Edits to a minibinder against a RelE/ParE family toxin

The target is a type II toxin-antitoxin system RelE/ParE family toxin from Cyclobacteriaceae, possibly one domain of it, and the binder has 76 residues. All structures and binding effects here are computed, not measured, and may be mistaken.

Target sequence: MIKSYTVIFNPQVYDDIKDSLAHYRKETKSEILGQRFLKAVRTNIKKLNKNPLNYQIRYRDIRFLEIVPFPHLAHFRVDEENKIVRVEAIIHPVQDPNKWHSKTSL

Starting binder: MKIIEVIKKVIEKFKKKGGEVDEENAPYALDYISENEDDDDIDFNDLMIYASLMFKNATEAEREEVAELLYELVQE

The starting design sits on the target mainly through helices 2 and 3. From helix 2, Tyr28 lies against target Leu21, Glu31, Gly34, Gln35 and Leu38. From helix 3, Ile49 meets target Phe9, Met48 and Ser52 meet Tyr14, and Leu53 meets Lys18 and Leu38. The binder's Asp22, Glu24, Asp39 and Asp46 form salt bridges with the target's basic Lys18, Arg25, Arg42 and Lys46. Each mutant is made from, and compared with, the parent sequence, meaning the best design so far.

Mutant 1. Entry for Glu35Asp; relative to the parent sequence, predicted binding persists unchanged. Binder Glu35, in helix 2, has no steady target contact, and the shorter aspartate only grazes target Lys39. Either acid seems to serve, and the edit is not kept.

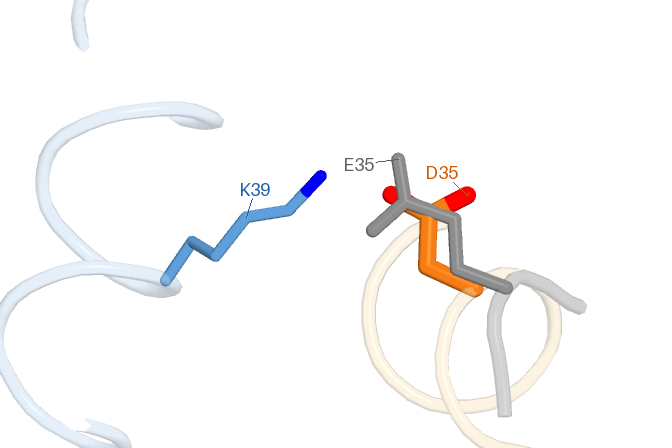
Glu35Asp near target Lys39, with the old side chain gray, the new one orange and target residues blue, as in all close-ups. The close-ups each come from a single predicted structure, whose polar contacts are dashed; the text goes by what most predictions agree on, which may be fewer bonds.

Mutant 2. One would expect the Leu53Phe variant to bind more weakly than the parent sequence. The ring keeps leucine's contacts with target Lys18 and Leu38 and adds Ile17 and Leu21, while binder Arg63 loses target Tyr14. Touching more residues does not help, perhaps because the bulk shifts helix 3. Leu53 stays.

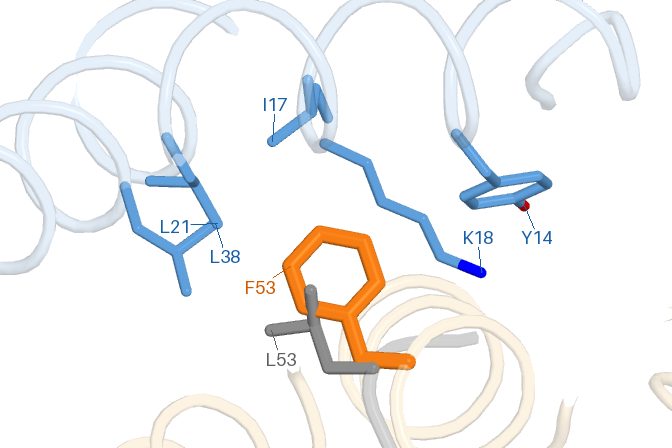
Leu53Phe among target Tyr14, Ile17, Lys18, Leu21 and Leu38.

Mutant 3. After Asp31Gly, the binder likely binds as before. Removing this helix 2 side chain removes a hydrogen bond to target Gln35, while binder Pro27 and Asn36 gain contacts with target Glu31 and Arg42. The bond appears dispensable, and the parent sequence stands.

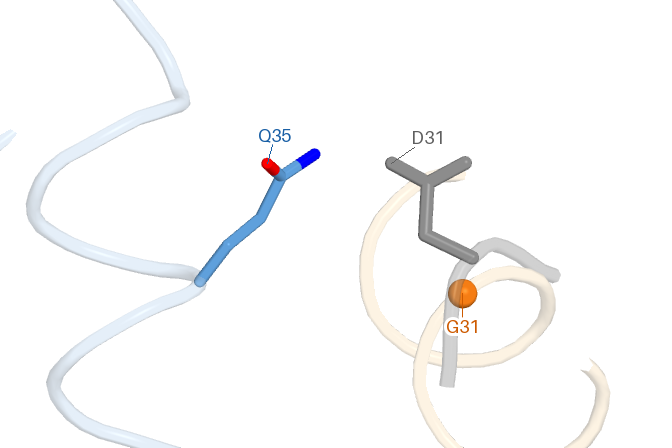
Asp31Gly beside target Gln35.

Mutant 4. With Asp39Glu, predicted binding stays put. The loop aspartate forms a salt bridge with target Arg42, whereas the longer glutamate finds no steady partner. The bridge may matter little because binder Asp46 also pairs with that arginine. The edit is dropped.

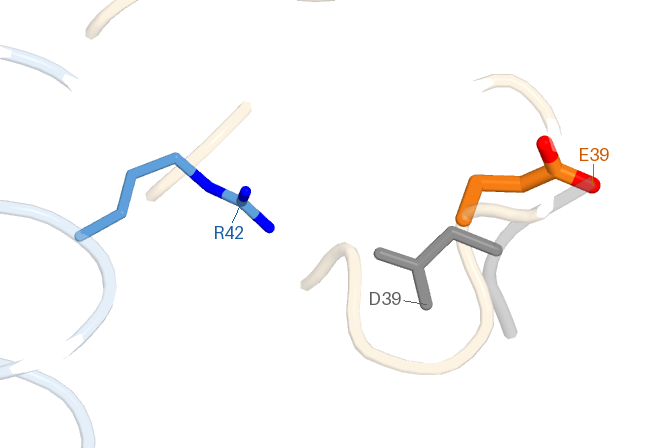
Asp39Glu beside target Arg42.

Mutant 5. Entry for Asp41His; modelled binding holds level with the parent sequence. This loop residue hydrogen-bonds to target Lys46 through its backbone, and histidine does the same, which probably explains the tolerance. Asp41 is retained.

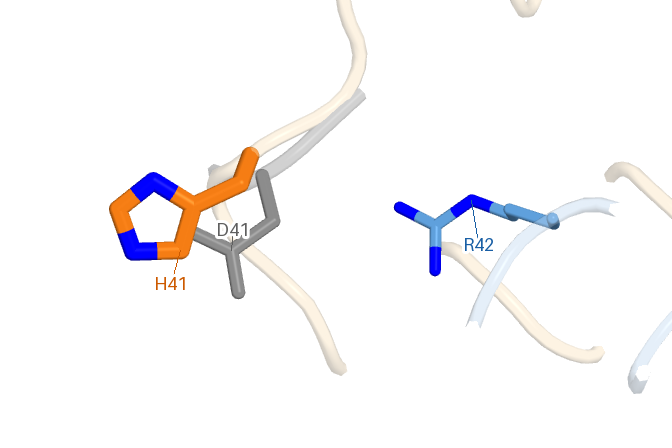
Asp41His with target Arg42.

Mutant 6. One would expect Ser52Lys to weaken the binder's hold. Like serine, lysine at this helix 3 position rests on target Tyr14 and makes a backbone hydrogen bond to Lys18, though binder Arg63 loses Tyr14. A long, positive side chain may crowd this spot or repel target Lys18. Ser52 stays.

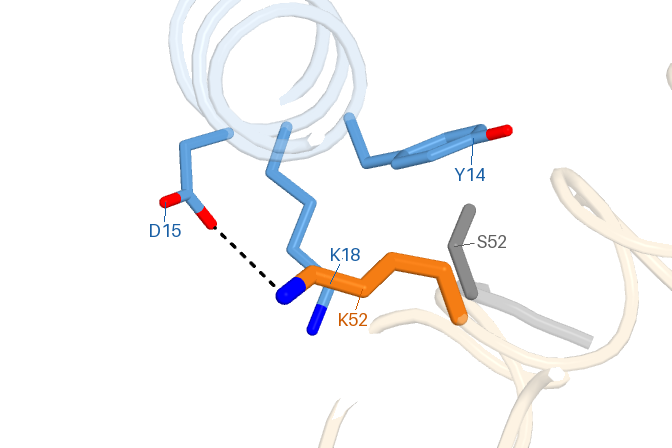
Ser52Lys near target Tyr14, Asp15 and Lys18.

Mutant 7. After Asp39Tyr + Leu53Asp, the binder likely binds far more loosely. No reliable bound arrangement emerges, so new contacts cannot be read. The edits remove the loop acid that pairs with target Arg42 and put a charge where leucine meets target Leu38. Burying that charge is a plausible cost, but the two effects are not separated. Both edits are discarded.

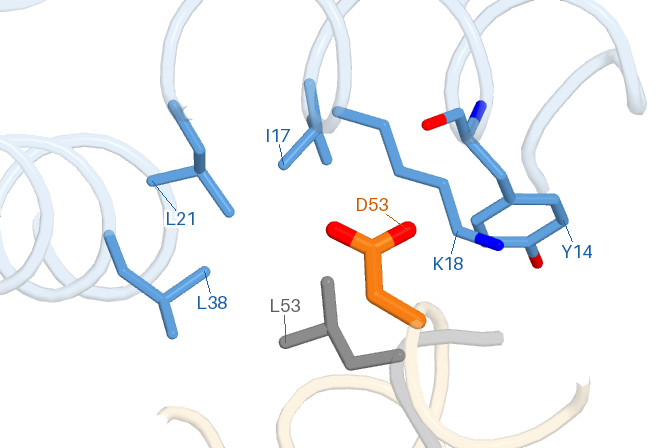
Leu53Asp laid onto the earlier design's pose, among target Tyr14, Ile17, Lys18, Leu21 and Leu38.

Mutant 8. With Tyr32Phe, computed binding stays where it is. Either ring lies against target Arg42 from helix 2, so the hydroxyl seems to add little in this parent sequence. Tyr32 is retained.

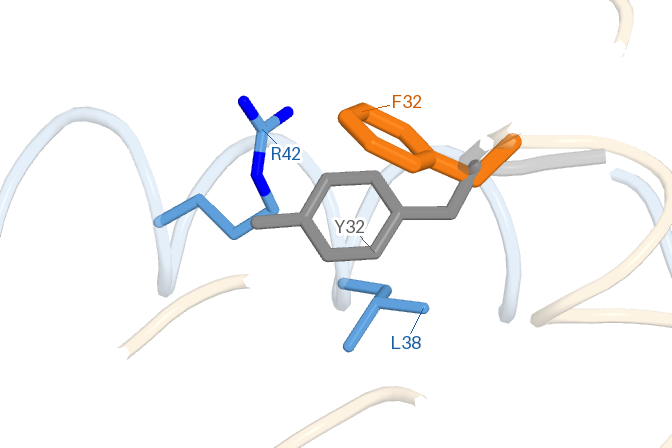
Tyr32Phe near target Leu38 and Arg42.

Mutant 9. Entry for Asp31Thr + Asn45Tyr; predicted binding is about the same. Thr31 rests against target Gln35 instead of hydrogen-bonding to it. In helix 3, Tyr45 gives up asparagine's hydrogen bond to the backbone of target Val7, bonds to that of Lys46, and covers Val7, Phe9 and Ile45. The exchanges bring no net gain, and neither is kept.

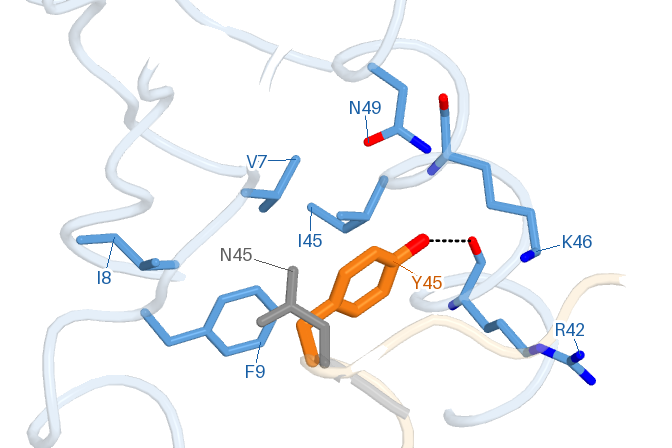
Asn45Tyr near target Val7, Phe9, Ile45 and Lys46.

Mutant 10. One would expect Glu24Tyr + Leu53Tyr to bind much more weakly than the parent sequence. The complex cannot be modelled with any certainty. The pair removes the loop acid that bridges to target Arg25 and again enlarges binder position 53. Crowding there would agree with Leu53Phe, though the lost charge may also count. Neither edit goes forward.

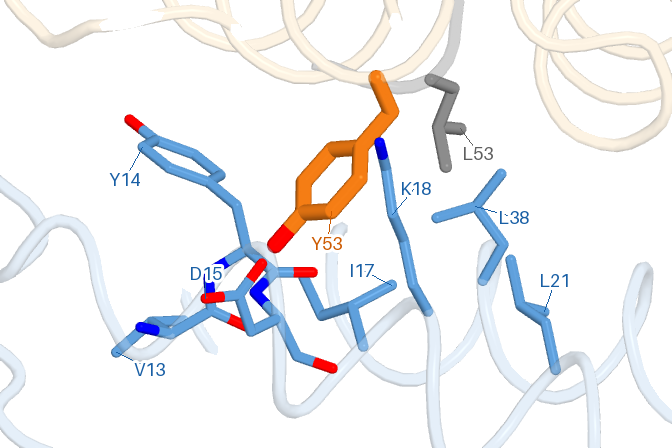
Leu53Tyr laid onto the earlier design's pose, near target Tyr14, Ile17, Lys18, Leu21 and Leu38.

Mutant 11. After Asn25Trp, the binder likely binds about as well as before. The helix 2 asparagine hydrogen-bonds to target Arg25, whereas tryptophan spreads over Lys18, Leu21, Ala22 and Arg25. Binder Tyr28 and Asp31 also lose their hydrogen bonds to target Arg25 and Gln35, so gains and losses may cancel. Asn25 stays.

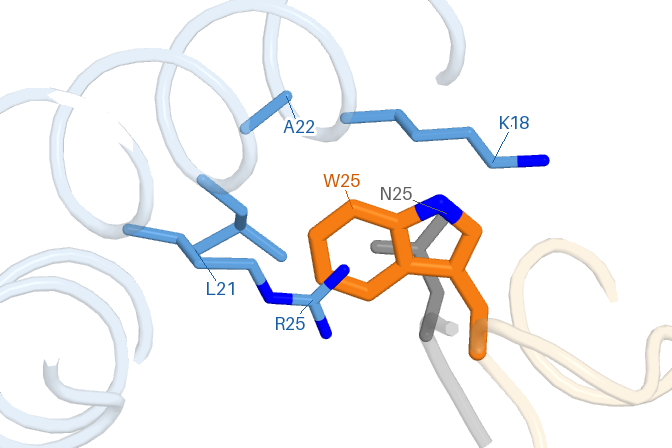
Asn25Trp against target Lys18, Leu21, Ala22 and Arg25.

Mutant 12. With Tyr28Phe, predicted binding goes up. The ring still lies against target Leu21, Glu31, Gly34, Gln35 and Leu38, but loses its hydrogen bond to Arg25. Binder Tyr32 now reaches target Gln35 and Lys39, while Leu53 slips off target Leu38. A purely nonpolar ring may settle better between the two target leucines. This mutant becomes the parent sequence.

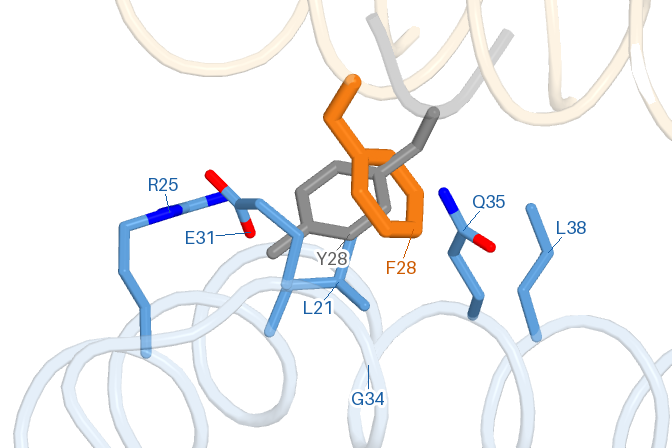
Tyr28Phe among target Leu21, Arg25, Glu31, Gly34, Gln35 and Leu38.

Mutant 13. Entry for Met48Arg + Arg63Ile; relative to the parent sequence, modelled binding improves. Both positions, in helices 3 and 4, touch target Tyr14 before and after, so the contacts alone do not explain the gain. Arginine can lie along an aromatic ring and isoleucine offers it a compact nonpolar surface, but neither edit is tested alone. Both are carried forward.

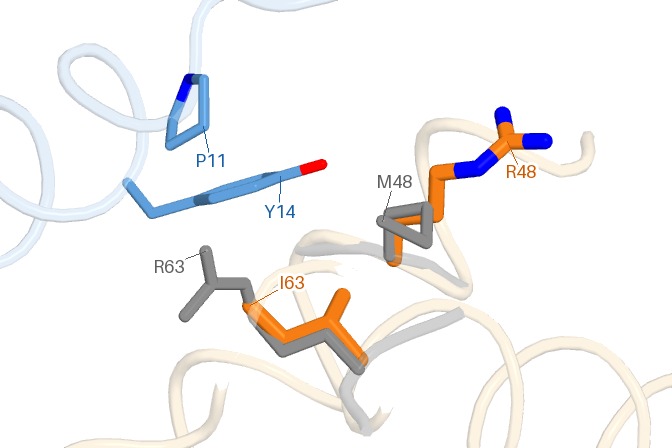
Met48Arg + Arg63Ile near target Pro11 and Tyr14.

Mutant 14. One would expect the Met54Leu variant to bind more tightly. Neither side chain at this helix 3 position makes steady contact with the target, although binder Ile49 gains a contact with target Tyr14. The effect is presumably indirect, perhaps through the binder's own packing. Leu54 joins the parent sequence.

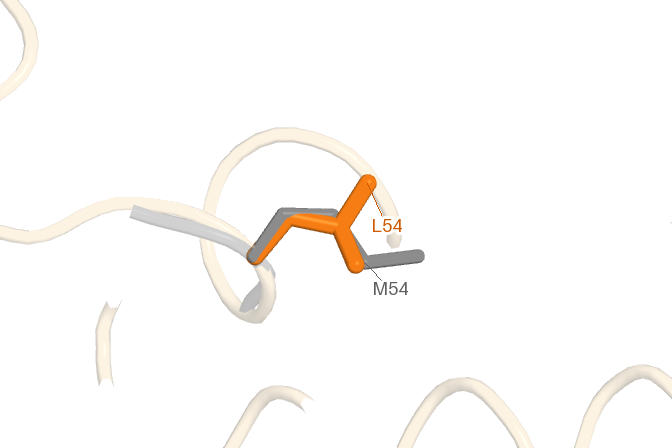
Met54Leu, with no target residue close enough to be drawn.

Mutant 15. After Tyr32Trp, the binder likely binds far more loosely. In the current parent sequence, Tyr32 lies across target Gln35, Leu38, Lys39 and Arg42 and hydrogen-bonds to Arg42. Tryptophan only brushes Arg42, and binder Ile49 loses target Tyr14. The double ring is probably too large to seat here, and it is not kept.

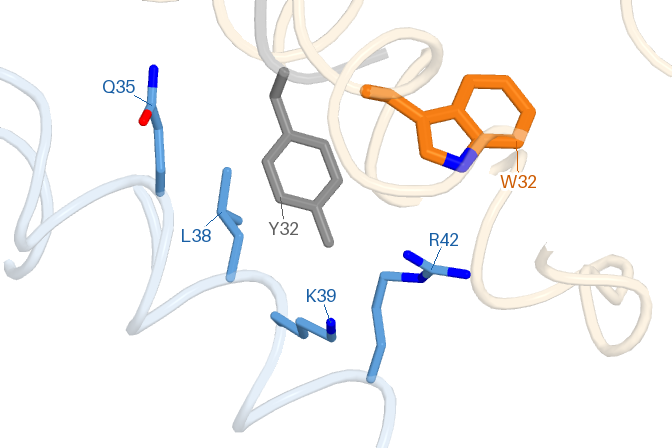
Tyr32Trp near target Gln35, Leu38, Lys39 and Arg42.

Mutant 16. With Asp31Gly + Tyr32Phe, predicted binding goes down. Gly31 loses a faint contact with target Gln35, and Phe32 touches only Arg42, without the hydrogen bond. Binder Asp39 and Asp41 also lose bonds to target Arg42 and Lys46. Each edit was neutral alone in the starting design, so either the hydroxyl matters more now or the pair is costly together, with glycine perhaps loosening helix 2. Both are dropped.

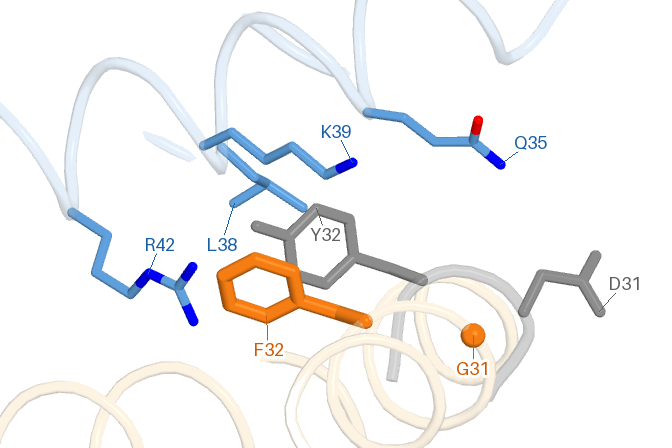
Asp31Gly + Tyr32Phe near target Gln35, Leu38, Lys39 and Arg42.

Mutant 17. Entry for Asn36Arg + Ile49Leu; computed binding deteriorates sharply. Binder position 36, in helix 2, has no steady target contact either way. Leu49 keeps target Tyr14 and Ile17 but loses Phe9, and binder Tyr32 comes away from target Gln35, Leu38 and Lys39. Leucine's branching may fit poorly, or the added positive charge may disfavor this basic face. Neither edit is retained.

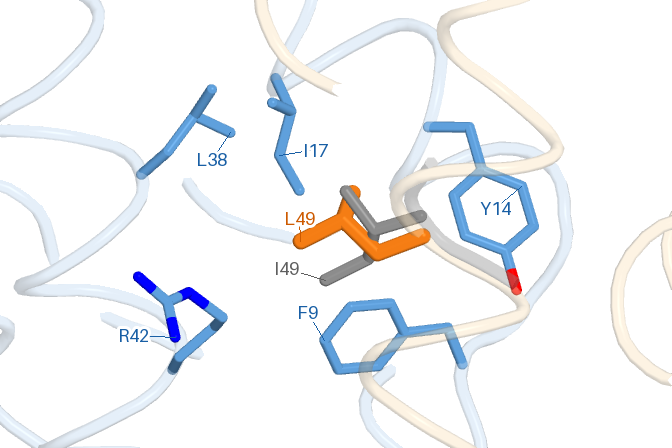
Ile49Leu among target Phe9, Tyr14, Ile17, Leu38 and Arg42.

Mutant 18. One would expect Glu35Leu to bind far more weakly than the parent sequence. Binder Glu35 only skims target Gln35, and leucine has no steady contact. Binder Tyr32, Asp41 and Ile49 lose packing against target Gln35, Lys46 and Tyr14, respectively. The position's own contacts do not explain so large a drop, but since aspartate was tolerated earlier, an acid near target Lys39 may be what counts. Glu35 stays.

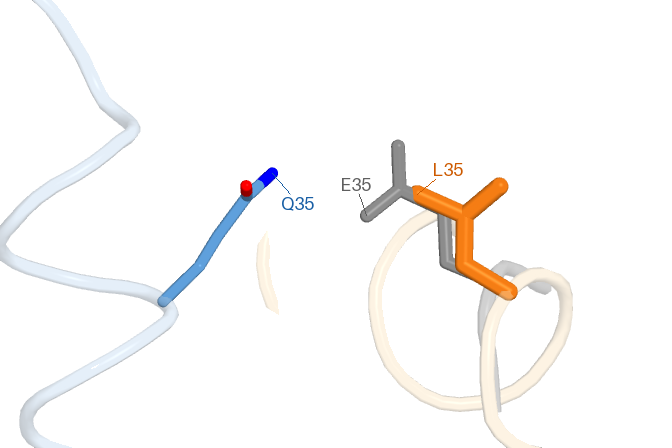
Glu35Leu beside target Gln35.

The best design is mutant 14, carrying Tyr28Phe + Met48Arg + Met54Leu + Arg63Ile. It is predicted to bind far better than the starting design, and its interface is modelled with confidence.

Final binder: MKIIEVIKKVIEKFKKKGGEVDEENAPFALDYISENEDDDDIDFNDLRIYASLLFKNATEAEIEEVAELLYELVQE

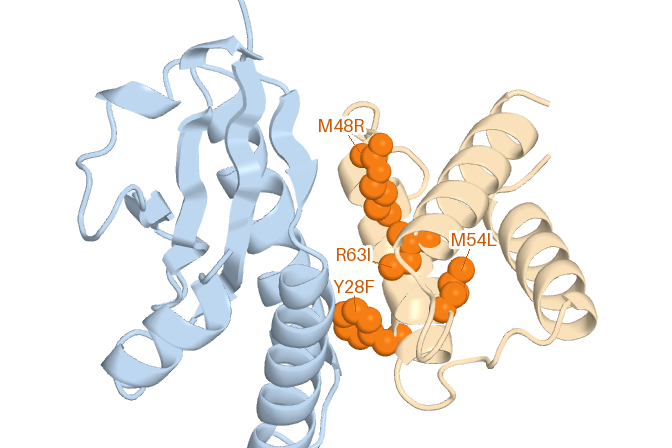
The whole final complex, with the target pale blue, the binder pale orange and the side chains that differ from the start as orange spheres.

The predictions favor well-fitted nonpolar side chains surrounded by acids. On helix 2, that means phenylalanine at binder position 28, against target Leu21 and Leu38, and tyrosine at 32, reaching from target Gln35 to Arg42. Around target Phe9, Tyr14 and Lys18, the favored binder residues are Ile49, a small Ser52, Leu53 and the Arg48 and Ile63 pair, with Leu54 helping indirectly. The binder's Asp22, Asp39, Asp41 and Asp46 answer target Lys18, Arg42 and Lys46, and an acid is favored at binder position 35 despite its scant contact. Binder positions 25, 31, 39, 41 and 45 accept some substitutions in the starting design, though that tolerance may not carry over.

The predictions disfavor tryptophan at binder position 32, leucine at 35, lysine at 52 and phenylalanine at 53. Tyrosine or aspartate at 53, arginine at 36 and leucine at 49 are also suspect, although each appears only alongside another edit.